A protein surface that mixes hydrophobic side chains with exposed backbone and charged groups poses a double problem. A binder must cover the nonpolar parts while offering partners to the polar groups from which it displaces water. Here the surface belongs to an ML-like domain-containing protein from Agaricales, and the design is a 69-residue minibinder.

Target sequence, possibly one domain of the protein: MRFSTLLSTVAAAASFGFAAAQEAARFGSVSVSPCPFTGGQDVTITYNATTAASAGHQPELVDFFIQGTFTDTGNPSPRVLLQRNDFGADQVILTSDITIPEAINNFGASDWNVLALINYQEVGLTLIGGVFSSC

Starting binder: MKLTIEEILENFPEVEELKGDRKRLKKYIEIQLEAYNIEKDDDVDWDNLEDKDGEIYVPESLAKKLLKR

In silico complex, binder last:
Amino acid sequence: MRFSTLLSTVAAAASFGFAAAQEAARFGSVSVSPCPFTGGQDVTITYNATTAASAGHQPELVDFFIQGTFTDTGNPSPRVLLQRNDFGADQVILTSDITIPEAINNFGASDWNVLALINYQEVGLTLIGGVFSSC
Amino acid sequence: MKLTIEEILENFPEVEELKGDRKRLKKYIEIQLEAYNIEKDDDVDWDNLEDKDGEIYVPESLAKKLLKR
């Protein structure tokens, strides 16, 4: 099997944060629309389990959080839990319509992103993985 | 019943990062109440989660969601 096309794709991903991006891909992908978003907006969040399932990490539970960056320090804000979702053994896609809390606009943080945290089973253990949205 | 921020801090990592920043702790609680669309009850001052002695409280309904995930 030649990996030339696949290696080209992986090599492009490897140029910047390869190990973190590869680990994140093992937990699926998440998107949000509109992106970027602010407090008070209605958004659609879509989680896709395809890459998690391929890695043997089919989720049992998917939580949607948002996290920002404090403008005074540049530190990550605490995560805000928006929704907890059970995830079926054969499920691939989870889509949720959510109103972003307006109160985040006065928290002193910006650059808000969605974080999907999944629970999955591996060798009889419940493990947790995460993936962030990107615009 | 309400739980104090200190009672929550021991069990909820997201709140622990705000330890010592009472202003941000209060705002974080307000954000989470809004995010969960928790029905407000009459025994909680939702506009002012701080009592006259300066203690900040988390409503039990929110605490249960935060601690359990």

None of these binders has been made or tested; all structures and outcomes are computed. Each variant is built from and compared with the baseline, the best design so far. Edits always refer to the binder.

Y28F+Q32D+E34D alters helix 3. Tyr28 lies against target Pro78 and Phe107 and hydrogen-bonds to the target backbone at Arg79, while Gln32 bonds to that backbone at Leu81, and Glu34 at Glu102 and Ala103. With these edits, the binder is predicted to bind far less tightly. No reliable pose emerges. Removing the hydroxyl and shortening the other side chains plausibly breaks the backbone bonds, though the effects cannot be separated.

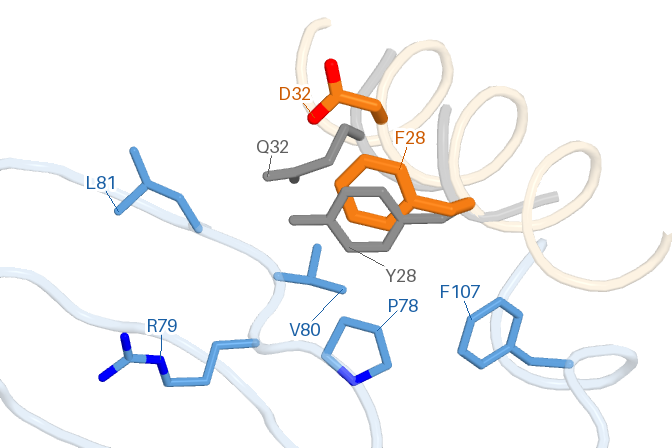
Y28F and Q32D, with old side chains gray, new ones orange, and target Pro78, Arg79, Val80, Leu81 and Phe107 blue. Here and below, any dashes link polar atoms that lie close in one sampled model; the text follows the consensus of the predictions, so the two can differ.

R24D replaces a helix 3 arginine that rests on target Phe70 and Phe107 and forms a salt bridge with target Asp72. For this variant, the predicted strength of binding shrinks. Asp24 holds no steady contact, the pose shifts, and binder Phe12 meets target Leu81. A short, negative side chain probably can neither reach the rings nor pair with the acid.

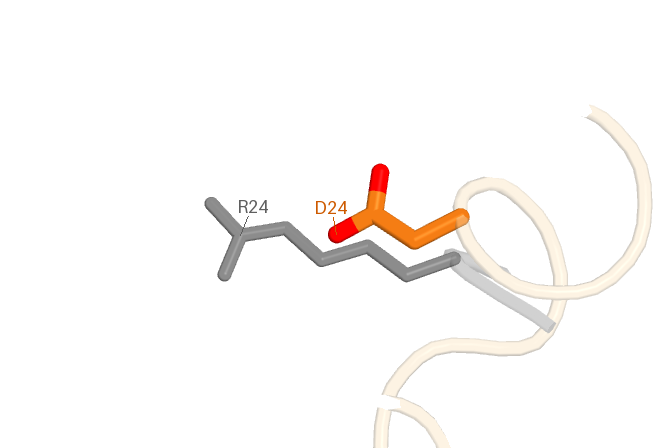
R24D, with the old binder laid onto the new pose and no target residue close enough to draw.

I31W changes a helix 3 residue nestled among target Val80, Pro101, Ala103, Ile104 and Phe107. The edit is predicted to be highly detrimental to binding. The binder can no longer be placed with confidence, suggesting that an indole is too bulky for this hydrophobic hollow.

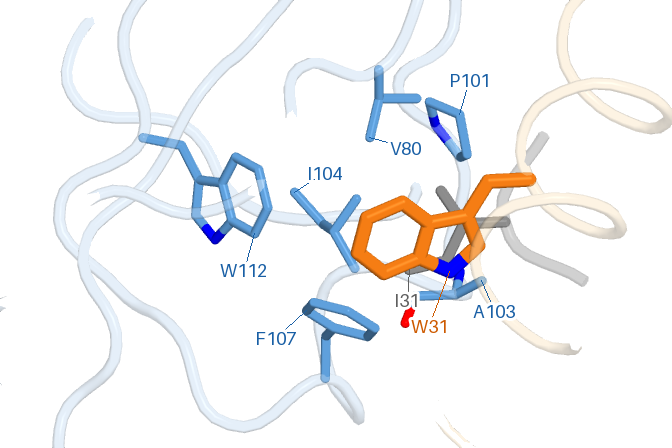
I31W amid target Val80, Pro101, Ala103, Ile104, Phe107 and Trp112.

I31P+R69Y changes the same isoleucine and the terminal Arg69, which pairs with target Asp63 and lies against the like-charged target Arg84. In the prediction, this set falls far below the baseline. Its pose is uncertain. Proline may distort helix 3, and tyrosine cannot keep the salt bridge, so either could contribute.

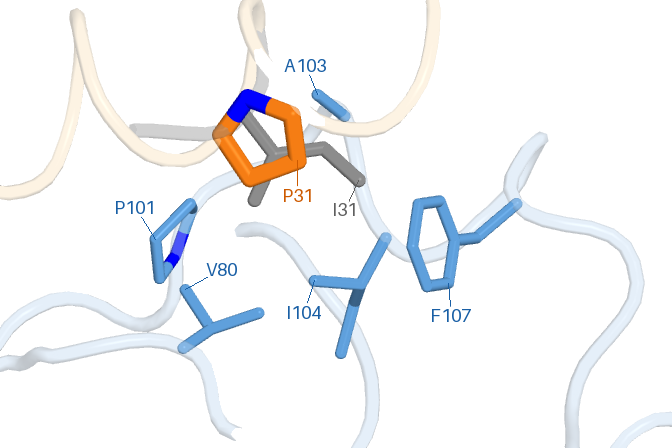
I31P with target Val80, Pro101, Ala103, Ile104 and Phe107.

E6K+K65L replaces residues in helices 1 and 4, neither in steady contact with the target. This variant is expected to bind better, and it becomes the baseline. Lys6 makes no lasting contact, but Leu65 settles against target Leu81. Binder Ile38 gains target Thr99 and Pro101, and binder Glu39 hydrogen-bonds to target Gln83, while binder Ile31 and Tyr36 lose target Pro101 and Leu81, respectively. The leucine pairing is a plausible cause, although it is not isolated.

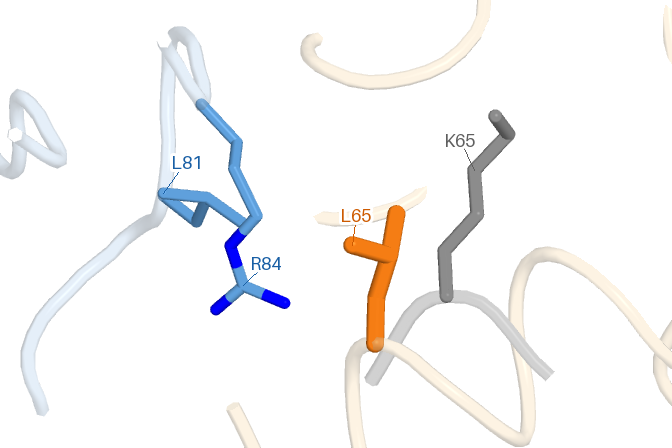
K65L beside target Leu81 and Arg84.

Y28T+E34I+E39Y replaces the backbone-bonding Tyr28 and Glu34 along with loop residue Glu39, the partner of target Gln83. With these edits, the modelled binder holds the target far less tightly. No dependable arrangement is found. Threonine probably lacks the reach of tyrosine, and an isoleucine side chain cannot accept hydrogen bonds.

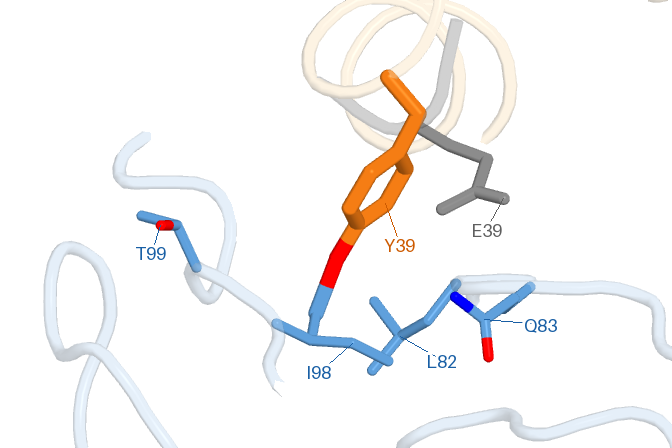
E39Y near target Leu82, Gln83, Ile98 and Thr99.

E17Y+E34T changes Glu17 in helix 2, which hydrogen-bonds to target Asn75, and Glu34, which lies over target Pro101 and Glu102. Computed binding weakens. Tyr17 reaches target Phe70 and bonds to the backbone of target Pro76, but Thr34 only grazes target Pro101. The carboxylate of Glu34 likely suits the free backbone amides at the start of the target helix, and the new contacts may not repay its loss.

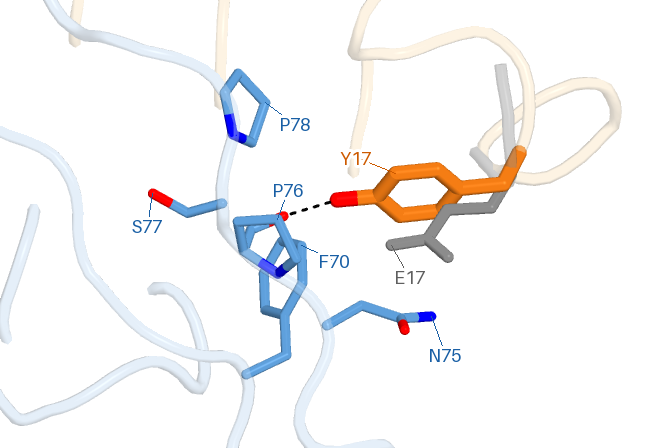
E17Y with target Phe70, Asn75, Pro76, Ser77 and Pro78.

R24L+Y28R+E34N replaces Arg24 and Tyr28, both against target Phe107, and Glu34 at the start of the target helix. The combination is predicted to harm binding severely. It yields no trustworthy pose. Plausible costs are the lost salt bridge to target Asp72, a charge placed on nonpolar surface, and a shorter, neutral partner for the backbone.

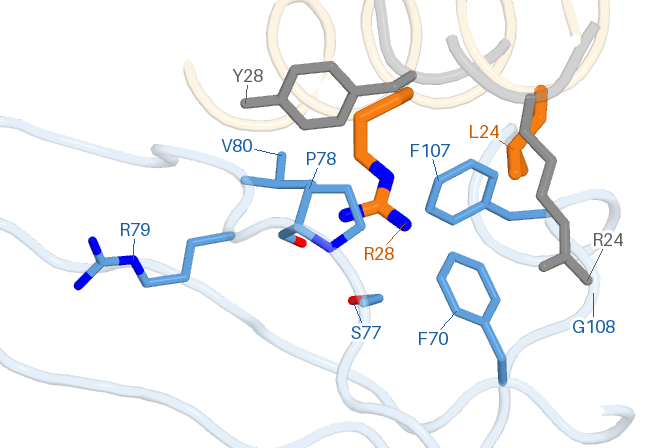
Y28R and R24L, laid onto the earlier design's pose, near target Phe70, Pro78, Arg79, Val80 and Phe107.

E14D+A35E alters Glu14 in helix 2, salt-bridged to target Arg79, and Ala35 in helix 3, which lightly brushes target Val80, Leu81, Leu82 and Pro101. The pair greatly underperforms the baseline in predicted binding. The binder's placement is unresolved. Glutamate at 35 may force charge into a cramped, oily space, while aspartate at 14 may fall short of its partner.

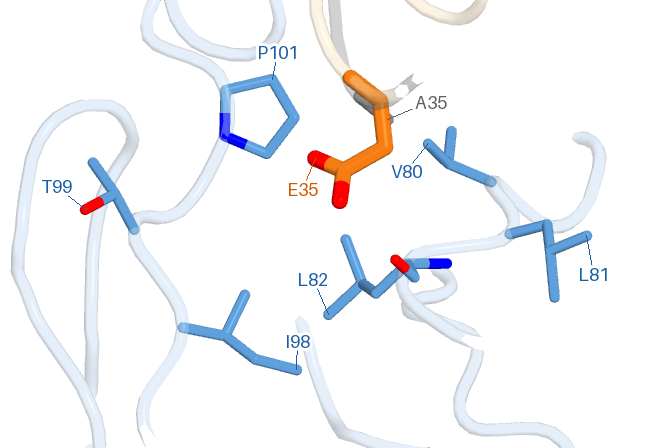
A35E among target Val80, Leu81, Leu82 and Pro101.

E17V+L65K replaces the partner of target Asn75 and reverts the leucine that touches target Leu81. This variant is expected to bind worse. Val17 meets target Pro78, Lys65 merely skims target Arg84, and binder Ile38 loses its packing. This fits a useful role for Leu65, but the edit at 17 could also be responsible.

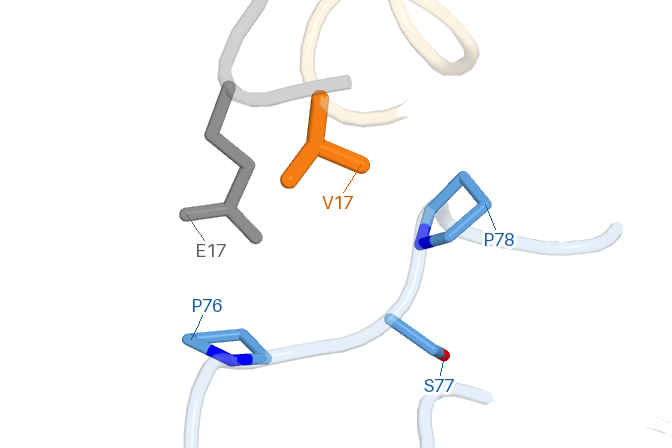
E17V, with the old binder laid onto the new pose, beside target Pro76, Ser77 and Pro78.

Q32N+E34H+R69N changes the backbone-bonding Gln32 and Glu34, plus Arg69, which in this baseline pairs with target Asp63, touches target Leu117 and hydrogen-bonds to target Asn119. With these edits, the binder is predicted to bind much less tightly. No convincing complex results. All the replacements are polar, so polarity without the original length and charge seems insufficient.

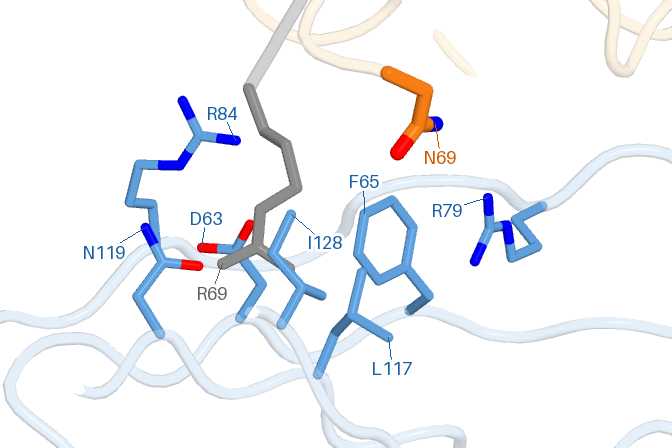
R69N, laid onto the earlier design's pose, near target Asp63, Arg84, Leu117 and Asn119.

L18I+I31V+Q32F alters Leu18 of helix 2, against target Phe70 and Pro78, along with Ile31 in its hollow and Gln32 at target Leu81. Predicted binding strength drops sharply. The pose is too doubtful to interpret. Phenylalanine cannot make the glutamine's hydrogen bond, and valine may underfill the hollow, but no single edit can be blamed.

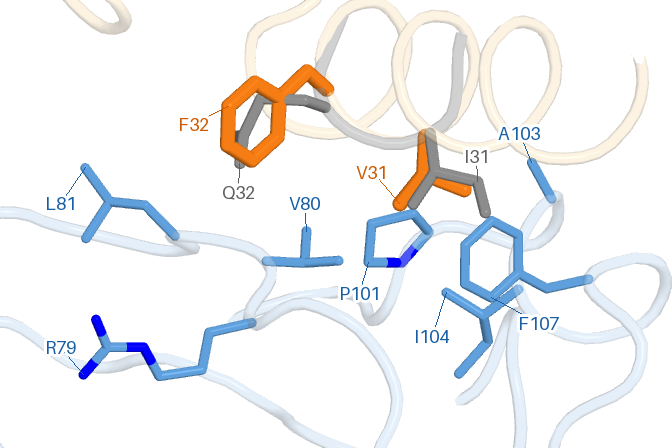
I31V and Q32F with target Val80, Leu81, Pro101, Ile104 and Phe107.

E17L changes only the glutamate that bonds to target Asn75. The edit is computed to be detrimental to binding. Leu17 touches target Pro76, binder Ile38 loses its packing and binder Glu39 its hydrogen bond, although binder Ile31 and Tyr36 regain contacts. Like the variants carrying tyrosine or valine here, this suggests that added packing does not make up for the glutamate.

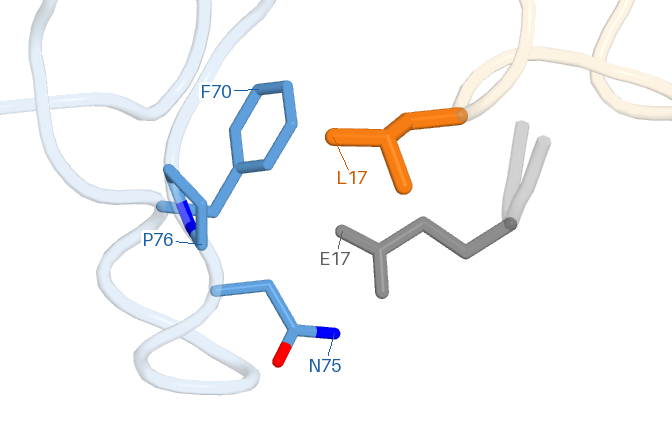
E17L beside target Phe70, Asn75 and Pro76.

R24M+Y28F+I38V replaces Arg24 and Tyr28, which combine packing with bonds to target Asp72 and Arg79, and loop residue Ile38, on target Thr99 and Pro101. The set underperforms the baseline in predicted binding. Met24 and Phe28 preserve the packing but lose the salt bridge and backbone bond, and Val38 has no steady contact. The polar tips probably matter, though the shorter residue at 38 may share the cost.

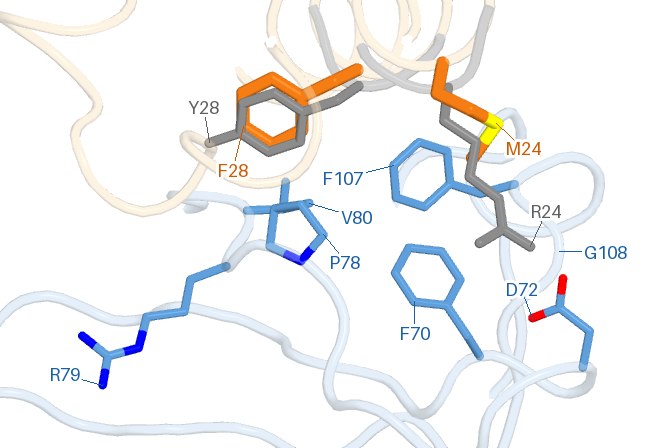
Y28F and R24M with target Phe70, Asp72, Pro78, Arg79 and Phe107.

I5R+Y36F+A63V edits helices 1, 3 and 4 at positions with no steady target contact in the baseline. This variant is expected to bind better, and all three edits are carried forward. Phe36 lies against target Leu81 and Leu82, while Arg5 and Val63 stay off the interface. Other packing rearranges, with binder Ile31 regaining target Pro101 and binder Leu18 leaving target Phe70. A ring without a hydroxyl may sit more easily on the leucines, but its contribution is not isolated.

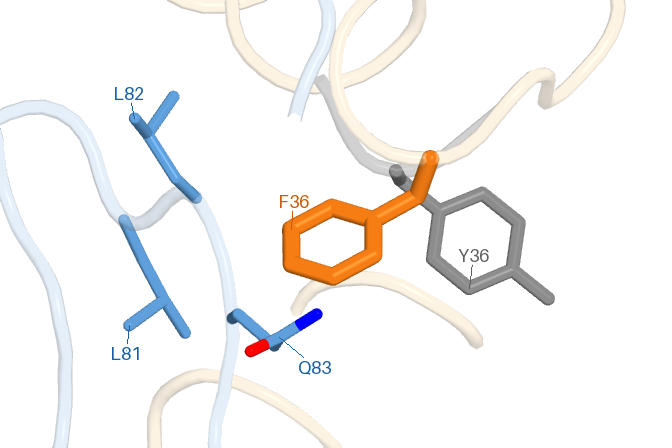
Y36F next to target Leu81, Leu82 and Gln83.

Y28I+K68D changes Tyr28, which covers target Pro78, Val80 and Phe107, and loop residue Lys68, in glancing contact with target Arg84. With these edits, the modelled binder binds far less tightly. The pose shifts, Ile28 retains only target Pro78 and Phe107, and Asp68 finds no stable partner. Losing both the ring and its bond to the target backbone is a likely cause, though K68D may contribute.

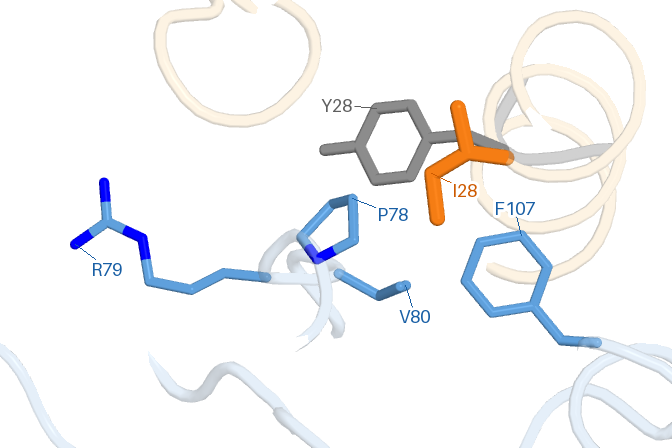
Y28I with target Pro78, Arg79, Val80 and Phe107.

V44F enlarges a loop residue that has no lasting contact with the target. The computed strength of binding declines. Phe44 makes no contact either. Elsewhere, binder Gln32 leaves target Val80 and binder Leu65 loses a backbone bond to target Arg84, while binder Lys27 gains a bond to the backbone of target Asn106. The effect is presumably indirect.

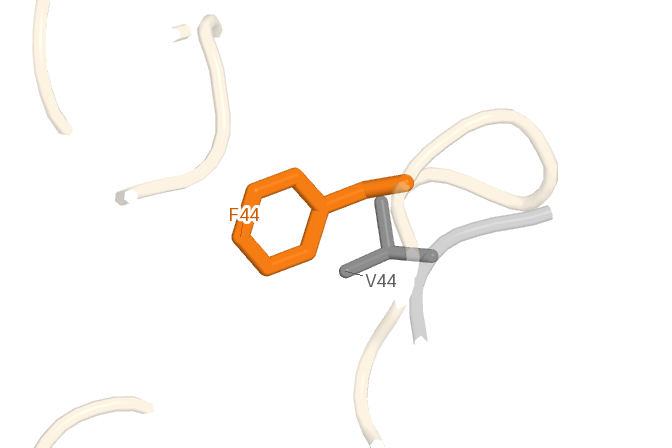
V44F, with no target residue near enough to draw.

D53N removes the charge from another loop residue without steady target contact. The edit is predicted to benefit binding, and it joins the baseline. Asn53 also stays off the target, and the contacts do not explain the gain.

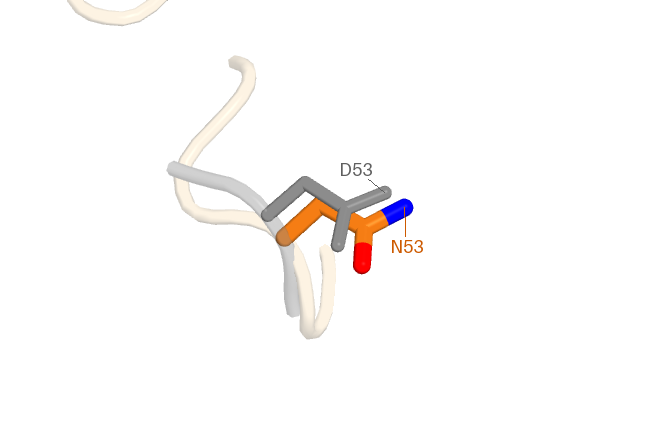
D53N, with no target residue near enough to draw.

V15A+I56V+K64E alters helix 2, strand 2 and helix 4, at positions that do not steadily touch the target in this baseline. In predicted binding, the set falls far short of the baseline. The new residues make no steady contacts either, so the interface offers no explanation. Smaller hydrophobic residues or the reversed charge might unsettle the binder's own fold.

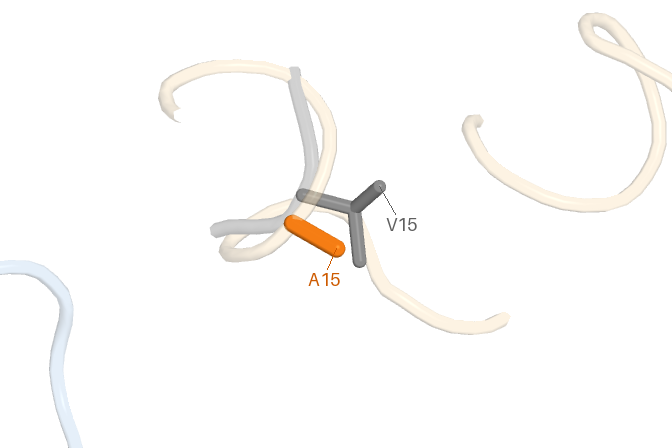
V15A, with no target residue near enough to draw.

The best design overall carries I5R+E6K+Y36F+D53N+A63V+K65L. It is predicted to bind far better than the starting binder, with a confidently modelled interface.

Final binder: MKLTRKEILENFPEVEELKGDRKRLKKYIEIQLEAFNIEKDDDVDWDNLEDKNGEIYVPESLVKLLLKR

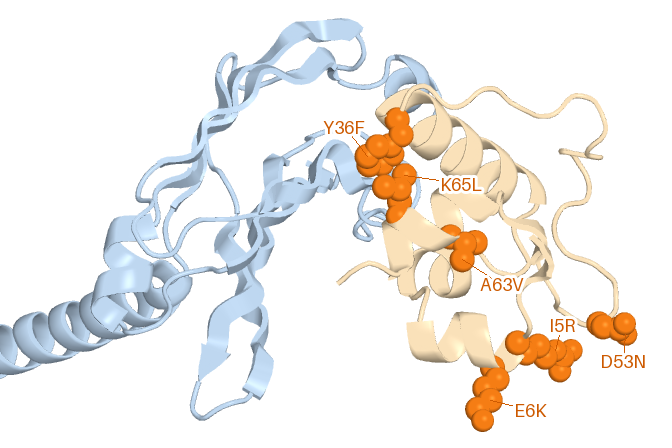
The whole final complex, with the target pale blue, the binder pale orange, and side chains that differ from the start as orange spheres.

The predictions favor an interface carried by binder helix 3. At its center, position 31 calls for a medium-sized hydrophobic residue, isoleucine, in the hollow lined by target Val80, Ile104 and Phe107. Around it, binder Tyr28, Gln32 and Glu34 have the length and polar groups to reach the target backbone at Arg79, Leu81, and Glu102 and Ala103, although these positions are only ever edited in combination. Binder Arg24 supplies both a long chain for the target's aromatic rings and a positive charge for target Asp72.

At the edges, the favored designs cover target Leu81 and Leu82 with nonpolar groups and keep binder Glu14 and Arg69 opposite target Arg79 and Asp63. They carry Glu17, Phe36, Asn53 and Leu65, though in the final model Leu65 bonds to target Arg84 through its backbone and binder Leu66 is the leucine against target Leu81.

The predictions disfavor great bulk at binder position 31, an acid at 24 and hydrophobic replacements at 17, as well as combinations that put proline in helix 3, place a charge at 35, or shorten or strip the groups that bond to the target backbone. Positions away from the interface also deserve care, since edits there move predicted binding in both directions.